The starting design is a nanobody modelled against a DUF370 domain-containing protein from Eubacteriales, which it meets with its CDR2 and CDR3 loops.

The target sequence is: MFLHLGGDIMVNTRDVIAILDVESVLDSRHSRNFISKQEKEGSIIRITDEETRSFVITEKSEGRRKKKNSVRQIKVYYSPISASTLQKRADLLIRSFSHTSSTNKEQNINI

The nanobody starts as: QVQLVESGGGSVQAGGSLRLSCAASGRISSNAVMAWFRQAPGKERENVAVINEPIRYTYYAESVKGRFTISRDNAKNTVYLQMNSLKPEDTAVYYCAAGGEGRILAVDASDFQYWGQGTQVTVSS

In silico complex, binder last:
Amino acid sequence: MFLHLGGDIMVNTRDVIAILDVESVLDSRHSRNFISKQEKEGSIIRITDEETRSFVITEKSEGRRKKKNSVRQIKVYYSPISASTLQKRADLLIRSFSHTSSTNKEQNINI
Amino acid sequence: QVQLVESGGGSVQAGGSLRLSCAASGRISSNAVMAWFRQAPGKERENVAVINEPIRYTYYAESVKGRFTISRDNAKNTVYLQMNSLKPEDTAVYYCAAGGEGRILAVDASDFQYWGQGTQVTVSS
Repeated sequence: MFLHLGGDIMVNTRDVIAILDVESVLDSRHSRNFISKQEKEGSIIRITDEETRSFVITEKSEGRRKKKNSVRQIKVYYSPISASTLQKRADLLIRSFSHTSSTNKEQNINI
Repeated sequence: QVQLVESGGGSVQAGGSLRLSCAASGRISSNAVMAWFRQAPGKERENVAVINEPIRYTYYAESVKGRFTISRDNAKNTVYLQMNSLKPEDTAVYYCAAGGEGRILAVDASDFQYWGQGTQVTVSS
């Protein structure tokens, strides 16, 4: 399942670990420091030239662990779509797809 | 190593306008967050406006929304503050500030590494 973040960018909903409202991030020093760290590490993806409304954080690991070559990759997308809109879309996708507890999927997305 | 120089301050009657400029010299990233702060006598320095190029975001203090506009000319390494409908409460020393590397979401004064010397703005009734 894929969540559209704006422009031509889609991400697998399974990879999404957080969707953060830009105003909430600006009000939290811990959140600002996290996002700034990802920029310093080159892990930021700008979707459009429009104003950022949300940050979408993904974590992806390619395949099973292969010795010490397997790394978890964090990416932060600057989305022009509001966090509430993206969260609602992600919740609908997860609920329509899964027969397992959708509550667990929602908690993972909201953290 | 980096200098910020404010200009455009002065005295104006209430309801008037001023435009502040802040020229940066030295090595400042074009992605650095730029801001205006102000400090009135006996008060703490407060954020007035922030322009955050990495996220295409501008912030304004509630007391200045709709009256002040921050803008940036990256080619000239200059940030501006257009101040309209000025009030006596806007009387303060205005400081330009720039964030350092790795501070792409700077908001609080402690997030800014570089500061100008300030320019006085005085608004009389």

Residues are numbered sequentially along each chain, not by an antibody scheme. In CDR2, the binder's I55 rests on target T52, F55 and Y78, with R56 beside target D49 and E50. CDR3 lies against a helical surface, where L105 and V107 touch target L26 and D108 and D111 pair with target R29 and R32. Every structure and outcome here is a computer prediction, not a laboratory measurement. Each mutant is built on the best design so far, called the reference, and compared with it.

Is G102D+D108Q a neutral change for predicted binding? Yes, it comes out about level, and the starting design stays the reference. In CDR3, G102 only grazes target S36 and K40, while D108 forms salt bridges with target R29 and R32 that an uncharged glutamine cannot make. The mutant has no reliable pose, however, so this tie is weak evidence that D108 is dispensable.

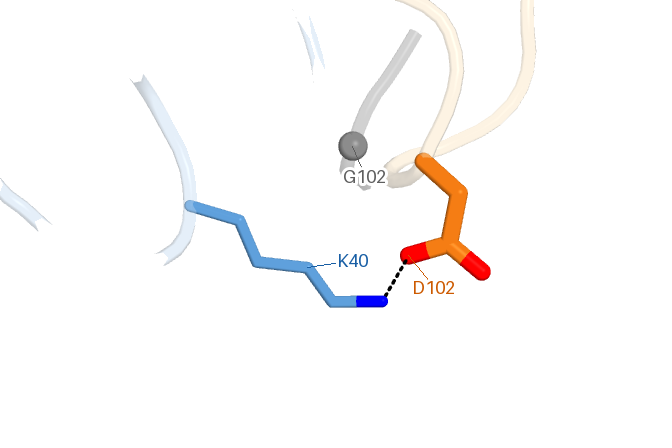
G102D near target K40, with the old side chain in gray, the new one in orange and target residues in blue. Throughout, dashed lines are the polar contacts of just the one model drawn; the text counts only contacts that most of the models share.

Does predicted binding drop with E53A+D111E? No, it climbs, and this mutant becomes the reference. Position 53 in CDR2 has no consistent target contact before or after. In CDR3, D111 pairs with target R29 and R32, whereas the longer E111 keeps the salt bridge to R32. Glutamate may reach that arginine more comfortably, but the contacts show no obvious gain, and either substitution could be responsible.

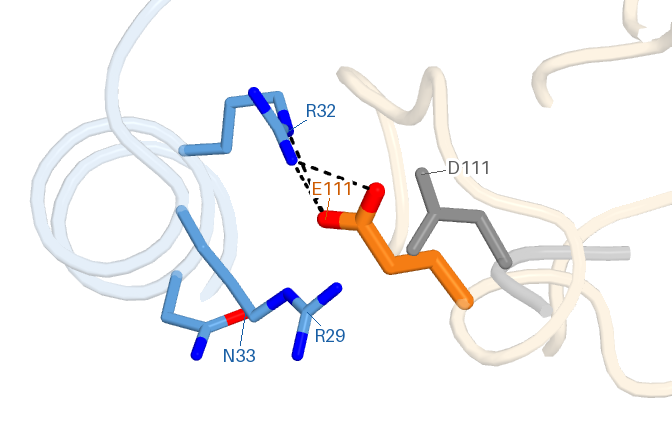
D111E beside target R29, R32 and N33.

Is V107T a favourable change in the model? No, it is strongly unfavourable and is dropped. V107 in CDR3 sits against target L26 and R32, and with threonine there the complex has no dependable pose. The two side chains are almost the same shape, but threonine trades a methyl for a hydroxyl. The likely problem is a polar group in a spot that suits hydrocarbon.

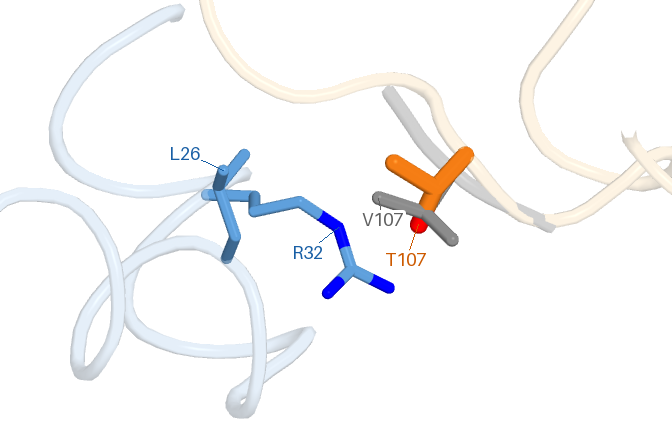
V107T laid onto the earlier design's pose, with target L26 and R32.

Does P54S bring stronger predicted binding than the reference? Yes, and it is carried forward. Proline and serine at this CDR2 position both make a backbone hydrogen bond to target R46, so the contacts do not explain the gain. Removing proline's ring may let the loop settle more easily.

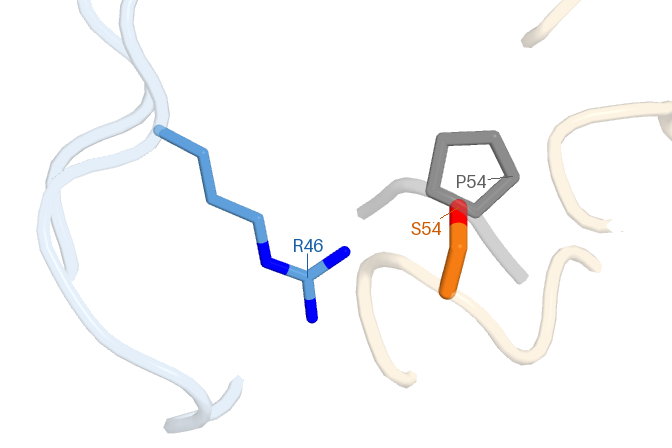
P54S next to target R46.

Up, down or flat: where does N52Y+S110D send predicted binding? Up, making this the new reference. In CDR2, N52 has no steady partner, but Y52 reaches target L26, putting an aromatic ring against a hydrophobic side chain. In CDR3, S110 only brushes target R29, while D110 forms a salt bridge with it. The binder's L105 also gains a backbone hydrogen bond to target S36. Both substitutions make chemical sense, and their shares cannot be separated.

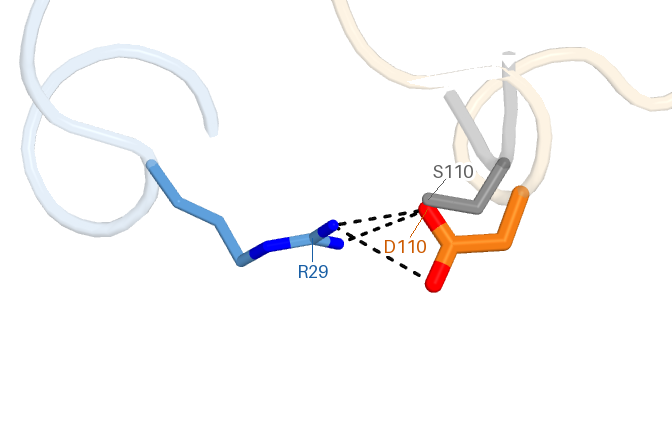
S110D beside target R29.

Is Y52F+R56I expected to keep, gain or lose binding? It is likely to keep it, and the reference stands. F52 touches target L26 as tyrosine does, suggesting that the ring matters more than the hydroxyl. I56 gives up arginine's hydrogen bond to the backbone of target D49 but lies along D49, E50 and E51, and the binder's I55 adds a backbone hydrogen bond to target T52. This acidic loop apparently does not demand a positive partner.

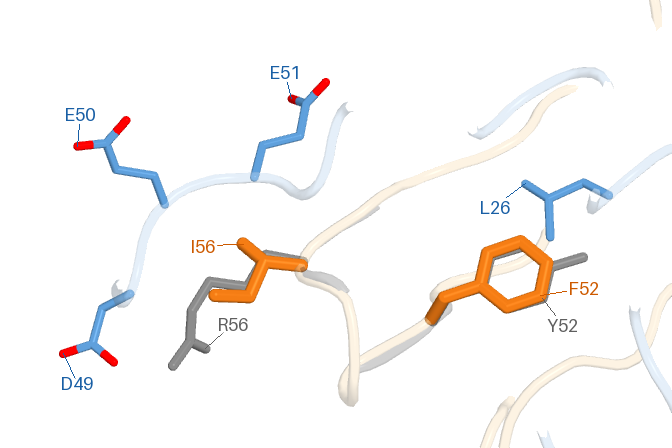
R56I and Y52F with target L26, D49, E50 and E51.

Does R103A leave predicted binding unchanged? Yes, roughly, so it is not adopted. R103 in CDR3 hydrogen bonds to target N33, while alanine merely skims S36. Nearby, the binder's L105 shifts its backbone hydrogen bond from target S36 to R32, and E111 gains a salt bridge to target R29. Either the arginine contributes little or these adjustments make up for it.

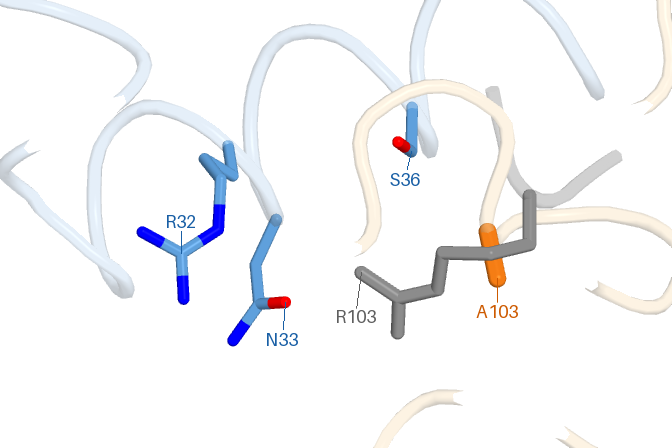
R103A near target R32, N33 and S36.

Does Y57H lower predicted binding? No, it holds steady, and tyrosine stays. Y57 in CDR2 leans on target V22 and L26. Histidine keeps V22, loses L26 and finds a hydrogen bond to target E51. The smaller, more polar ring seems to exchange some hydrophobic contact for a polar one of similar worth.

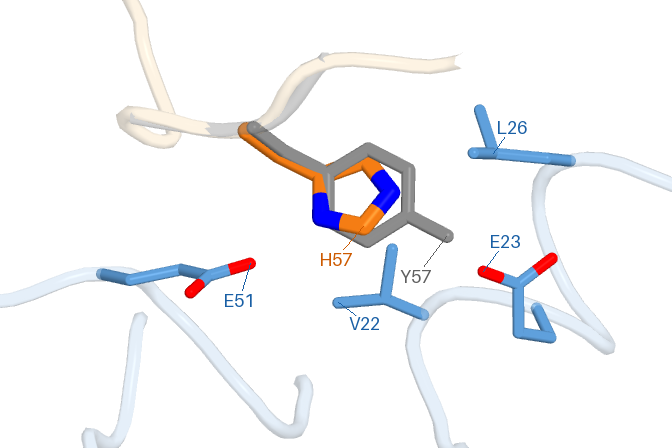
Y57H among target V22, E23, L26 and E51.

Does the model favour V107I? It is neutral, so valine remains. Both side chains rest against target R32, and in the mutant the binder's S54 also hydrogen bonds to target E39 and R46, with no net benefit. Set beside the threonine result, this suggests that position 107 can take an extra carbon while staying branched and nonpolar.

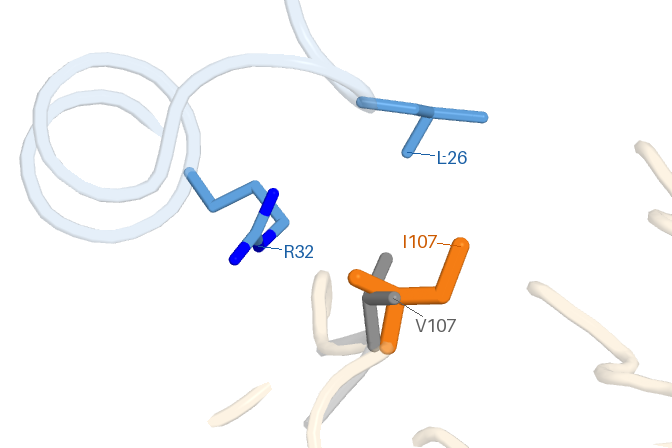
V107I with target L26 and R32.

Is E111L predicted to bind more strongly than the reference? No, it is far weaker and is discarded. E111 lies against target R29 and forms a salt bridge with R32. Leucine offers similar bulk without the charge, and the mutant cannot be placed on the target with confidence. Since this is a lone substitution, it is good evidence that these arginines want an acid here.

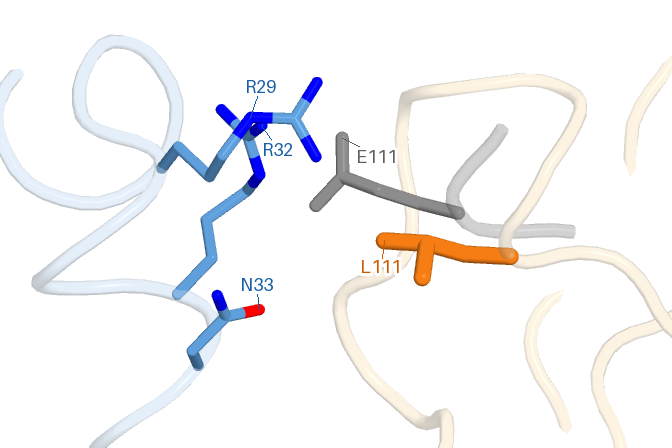
E111L facing target R29, R32 and N33.

Which way does Y52F+E111W move predicted binding? Sharply down, and the reference is unchanged. F52 still meets target L26. W111 lies against target R29 and N33, but the R32 salt bridge is gone, as are the hydrogen bonds from binder R103 to target N33 and from the I104 backbone to target S36. Y52F was tolerated in an earlier pair, so suspicion falls on tryptophan, whose bulk seems a poor replacement for charge.

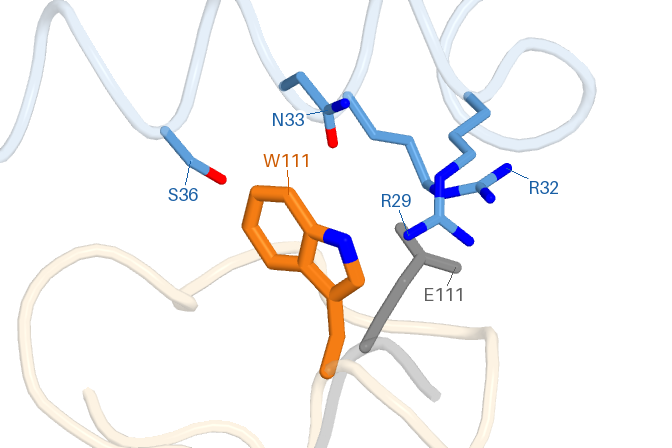
E111W with target R29, R32, N33 and S36.

Should N31D+I104M keep, gain or lose binding, according to the model? It should keep it, and neither substitution is taken up. N31 in CDR1 hardly reaches target E39 and R46, whereas D31 makes a salt bridge with R46. In CDR3, I104 contacts target S36 and E39, with a backbone hydrogen bond to S36; methionine concentrates both packing and bonding on E39. Binder R103 also gains a backbone bond to E39, and L105 reaches target F55 but loses its bond to S36. The new contacts may simply offset the lost ones.

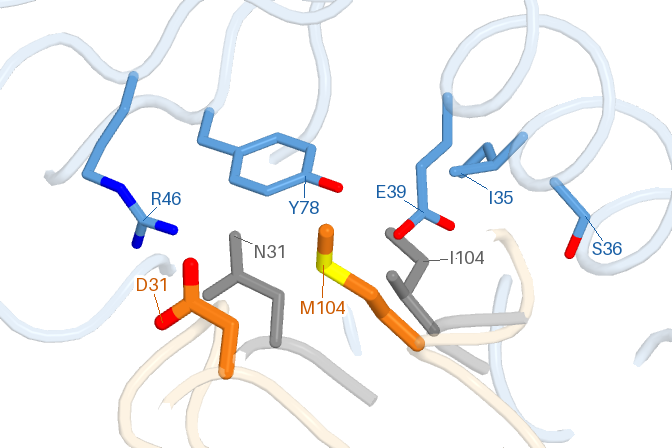
I104M and N31D with target I35, S36, E39, R46 and Y78.

Is I55V+R103V neutral for predicted binding? Yes, and the reference stays. The smaller V55 preserves the backbone pairing with target T52, adds another hydrogen bond to it, and still nestles against T52, F55 and Y78. V103 loses the bond to target N33 and only grazes S36, much as alanine does. Binder S54 picks up hydrogen bonds to target E39 and R46. Either branched hydrophobe appears to serve at position 55.

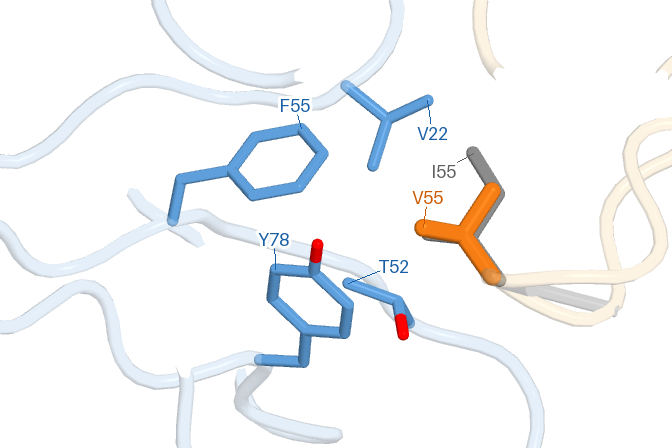
I55V against target V22, T52, F55 and Y78.

Does predicted binding fall with A106W+V107Q? Yes, it drops, and the pair is set aside. Position 106 in CDR3 makes only glancing contact with target R32, even as tryptophan, and Q107 touches R32 as valine does. The contacts therefore do not account for the loss. A polar residue at 107 would fit the threonine result, though the bulky tryptophan could also be to blame.

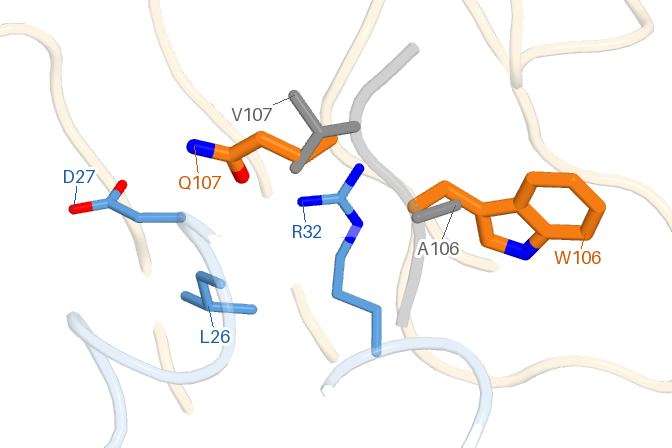
V107Q and A106W near target L26, D27 and R32.

Is N31K+D110N a favourable pair in the prediction? It neither helps nor harms, and is not kept. K31 lies against target R46, bringing like charges together, while N110 replaces the salt bridge to target R29 with a hydrogen bond. Both look like chemical setbacks, so the tie suggests that position 31 is peripheral and that a neutral polar group can suffice at 110.

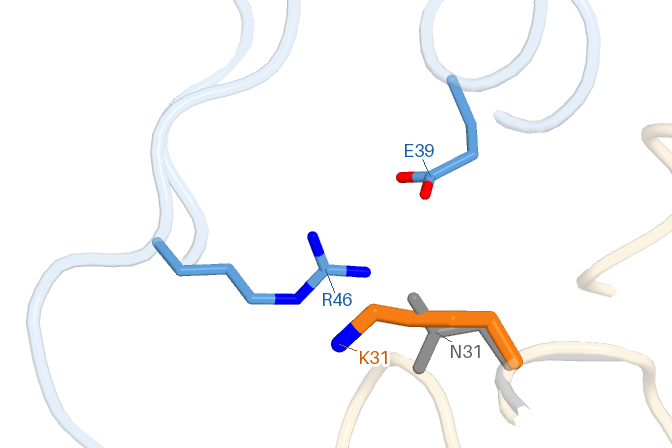
N31K near target E39 and R46.

Does Y52E+V107W strengthen predicted binding? No, it weakens it greatly, and the reference holds. Y52 normally rests on target L26 and V107 on target R32, but the mutant has no trustworthy pose. Glutamate would put a charge beside a leucine, and tryptophan may be too large for the valine's space. Either or both could cause the loss.

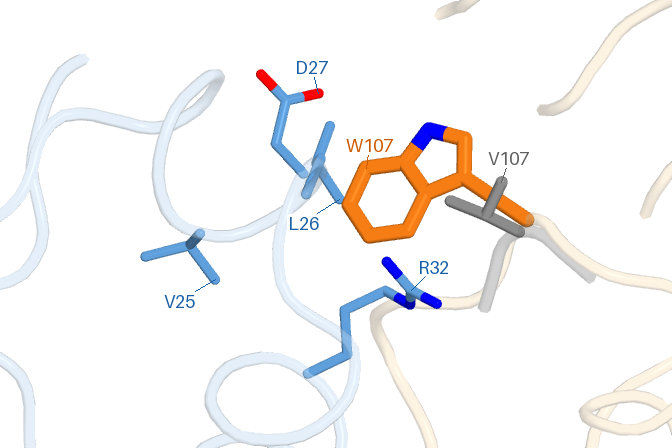
V107W laid onto the earlier design's pose, with target V25, L26, D27 and R32.

Does S54N+R56G take predicted binding up, down or nowhere? Down, so it is not carried forward. In this reference S54 only brushes target R46 and Y78, while N54 hydrogen bonds to E39 and R46, and binder I55 gains contact with target V22. But G56 loses the packing on target D49 and E50 and the bond to the D49 backbone, barely reaching E51. Since isoleucine was tolerated at 56, the cost may come from removing the side chain and loosening the loop, though S54N cannot be cleared.

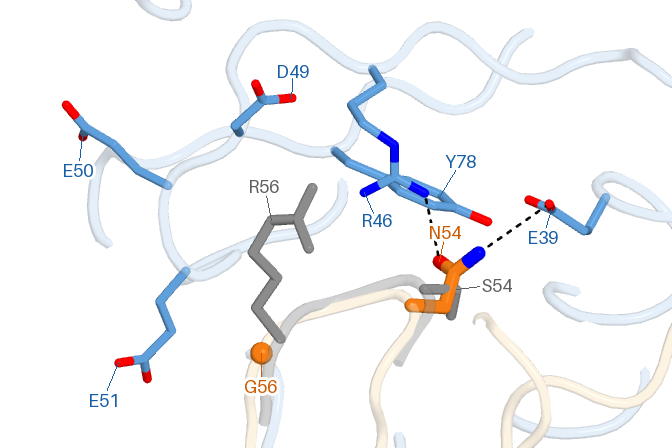
S54N and R56G with target E39, R46, D49, E50, E51 and Y78.

The best design overall carries N52Y+E53A+P54S+S110D+D111E. It is predicted to bind far better than the starting nanobody, with a confidently modelled interface.

Its sequence is: QVQLVESGGGSVQAGGSLRLSCAASGRISSNAVMAWFRQAPGKERENVAVIYASIRYTYYAESVKGRFTISRDNAKNTVYLQMNSLKPEDTAVYYCAAGGEGRILAVDADEFQYWGQGTQVTVSS

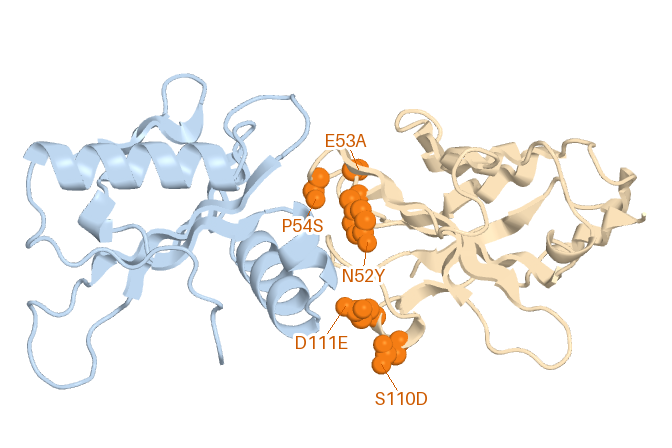
The whole final complex, with the target in pale blue, the binder in pale orange and side chains that differ from the start as orange spheres.

For this target, the predictions favour acidic CDR3 side chains facing target R29 and R32. Glutamate at binder position 111 has the clearest support. D108 and D110 also form salt bridges, although asparagine seems acceptable at 110 and the need for D108 is unsettled. Beside them, the favoured design has L105 against target L26, R32 and I35, the backbones of 104 and 105 bonded to target S36, and valine at 107, where isoleucine does about as well.

In CDR2, the predictions favour an aromatic ring at binder position 52 over target L26, serine rather than proline at 54, and isoleucine or valine at 55 against target T52, F55 and Y78. Position 56 appears to want a side chain that can lie along the acidic loop, 57 accepts tyrosine or histidine, and positions 31 and 103 in the other loops are forgiving. The changes to avoid are hydrophobic replacements at 111 and threonine at 107. Glutamine or tryptophan at 107, tryptophan at 106, glutamate at 52 and glycine at 56 also merit caution, though each appears only as half of a pair predicted to bind less well.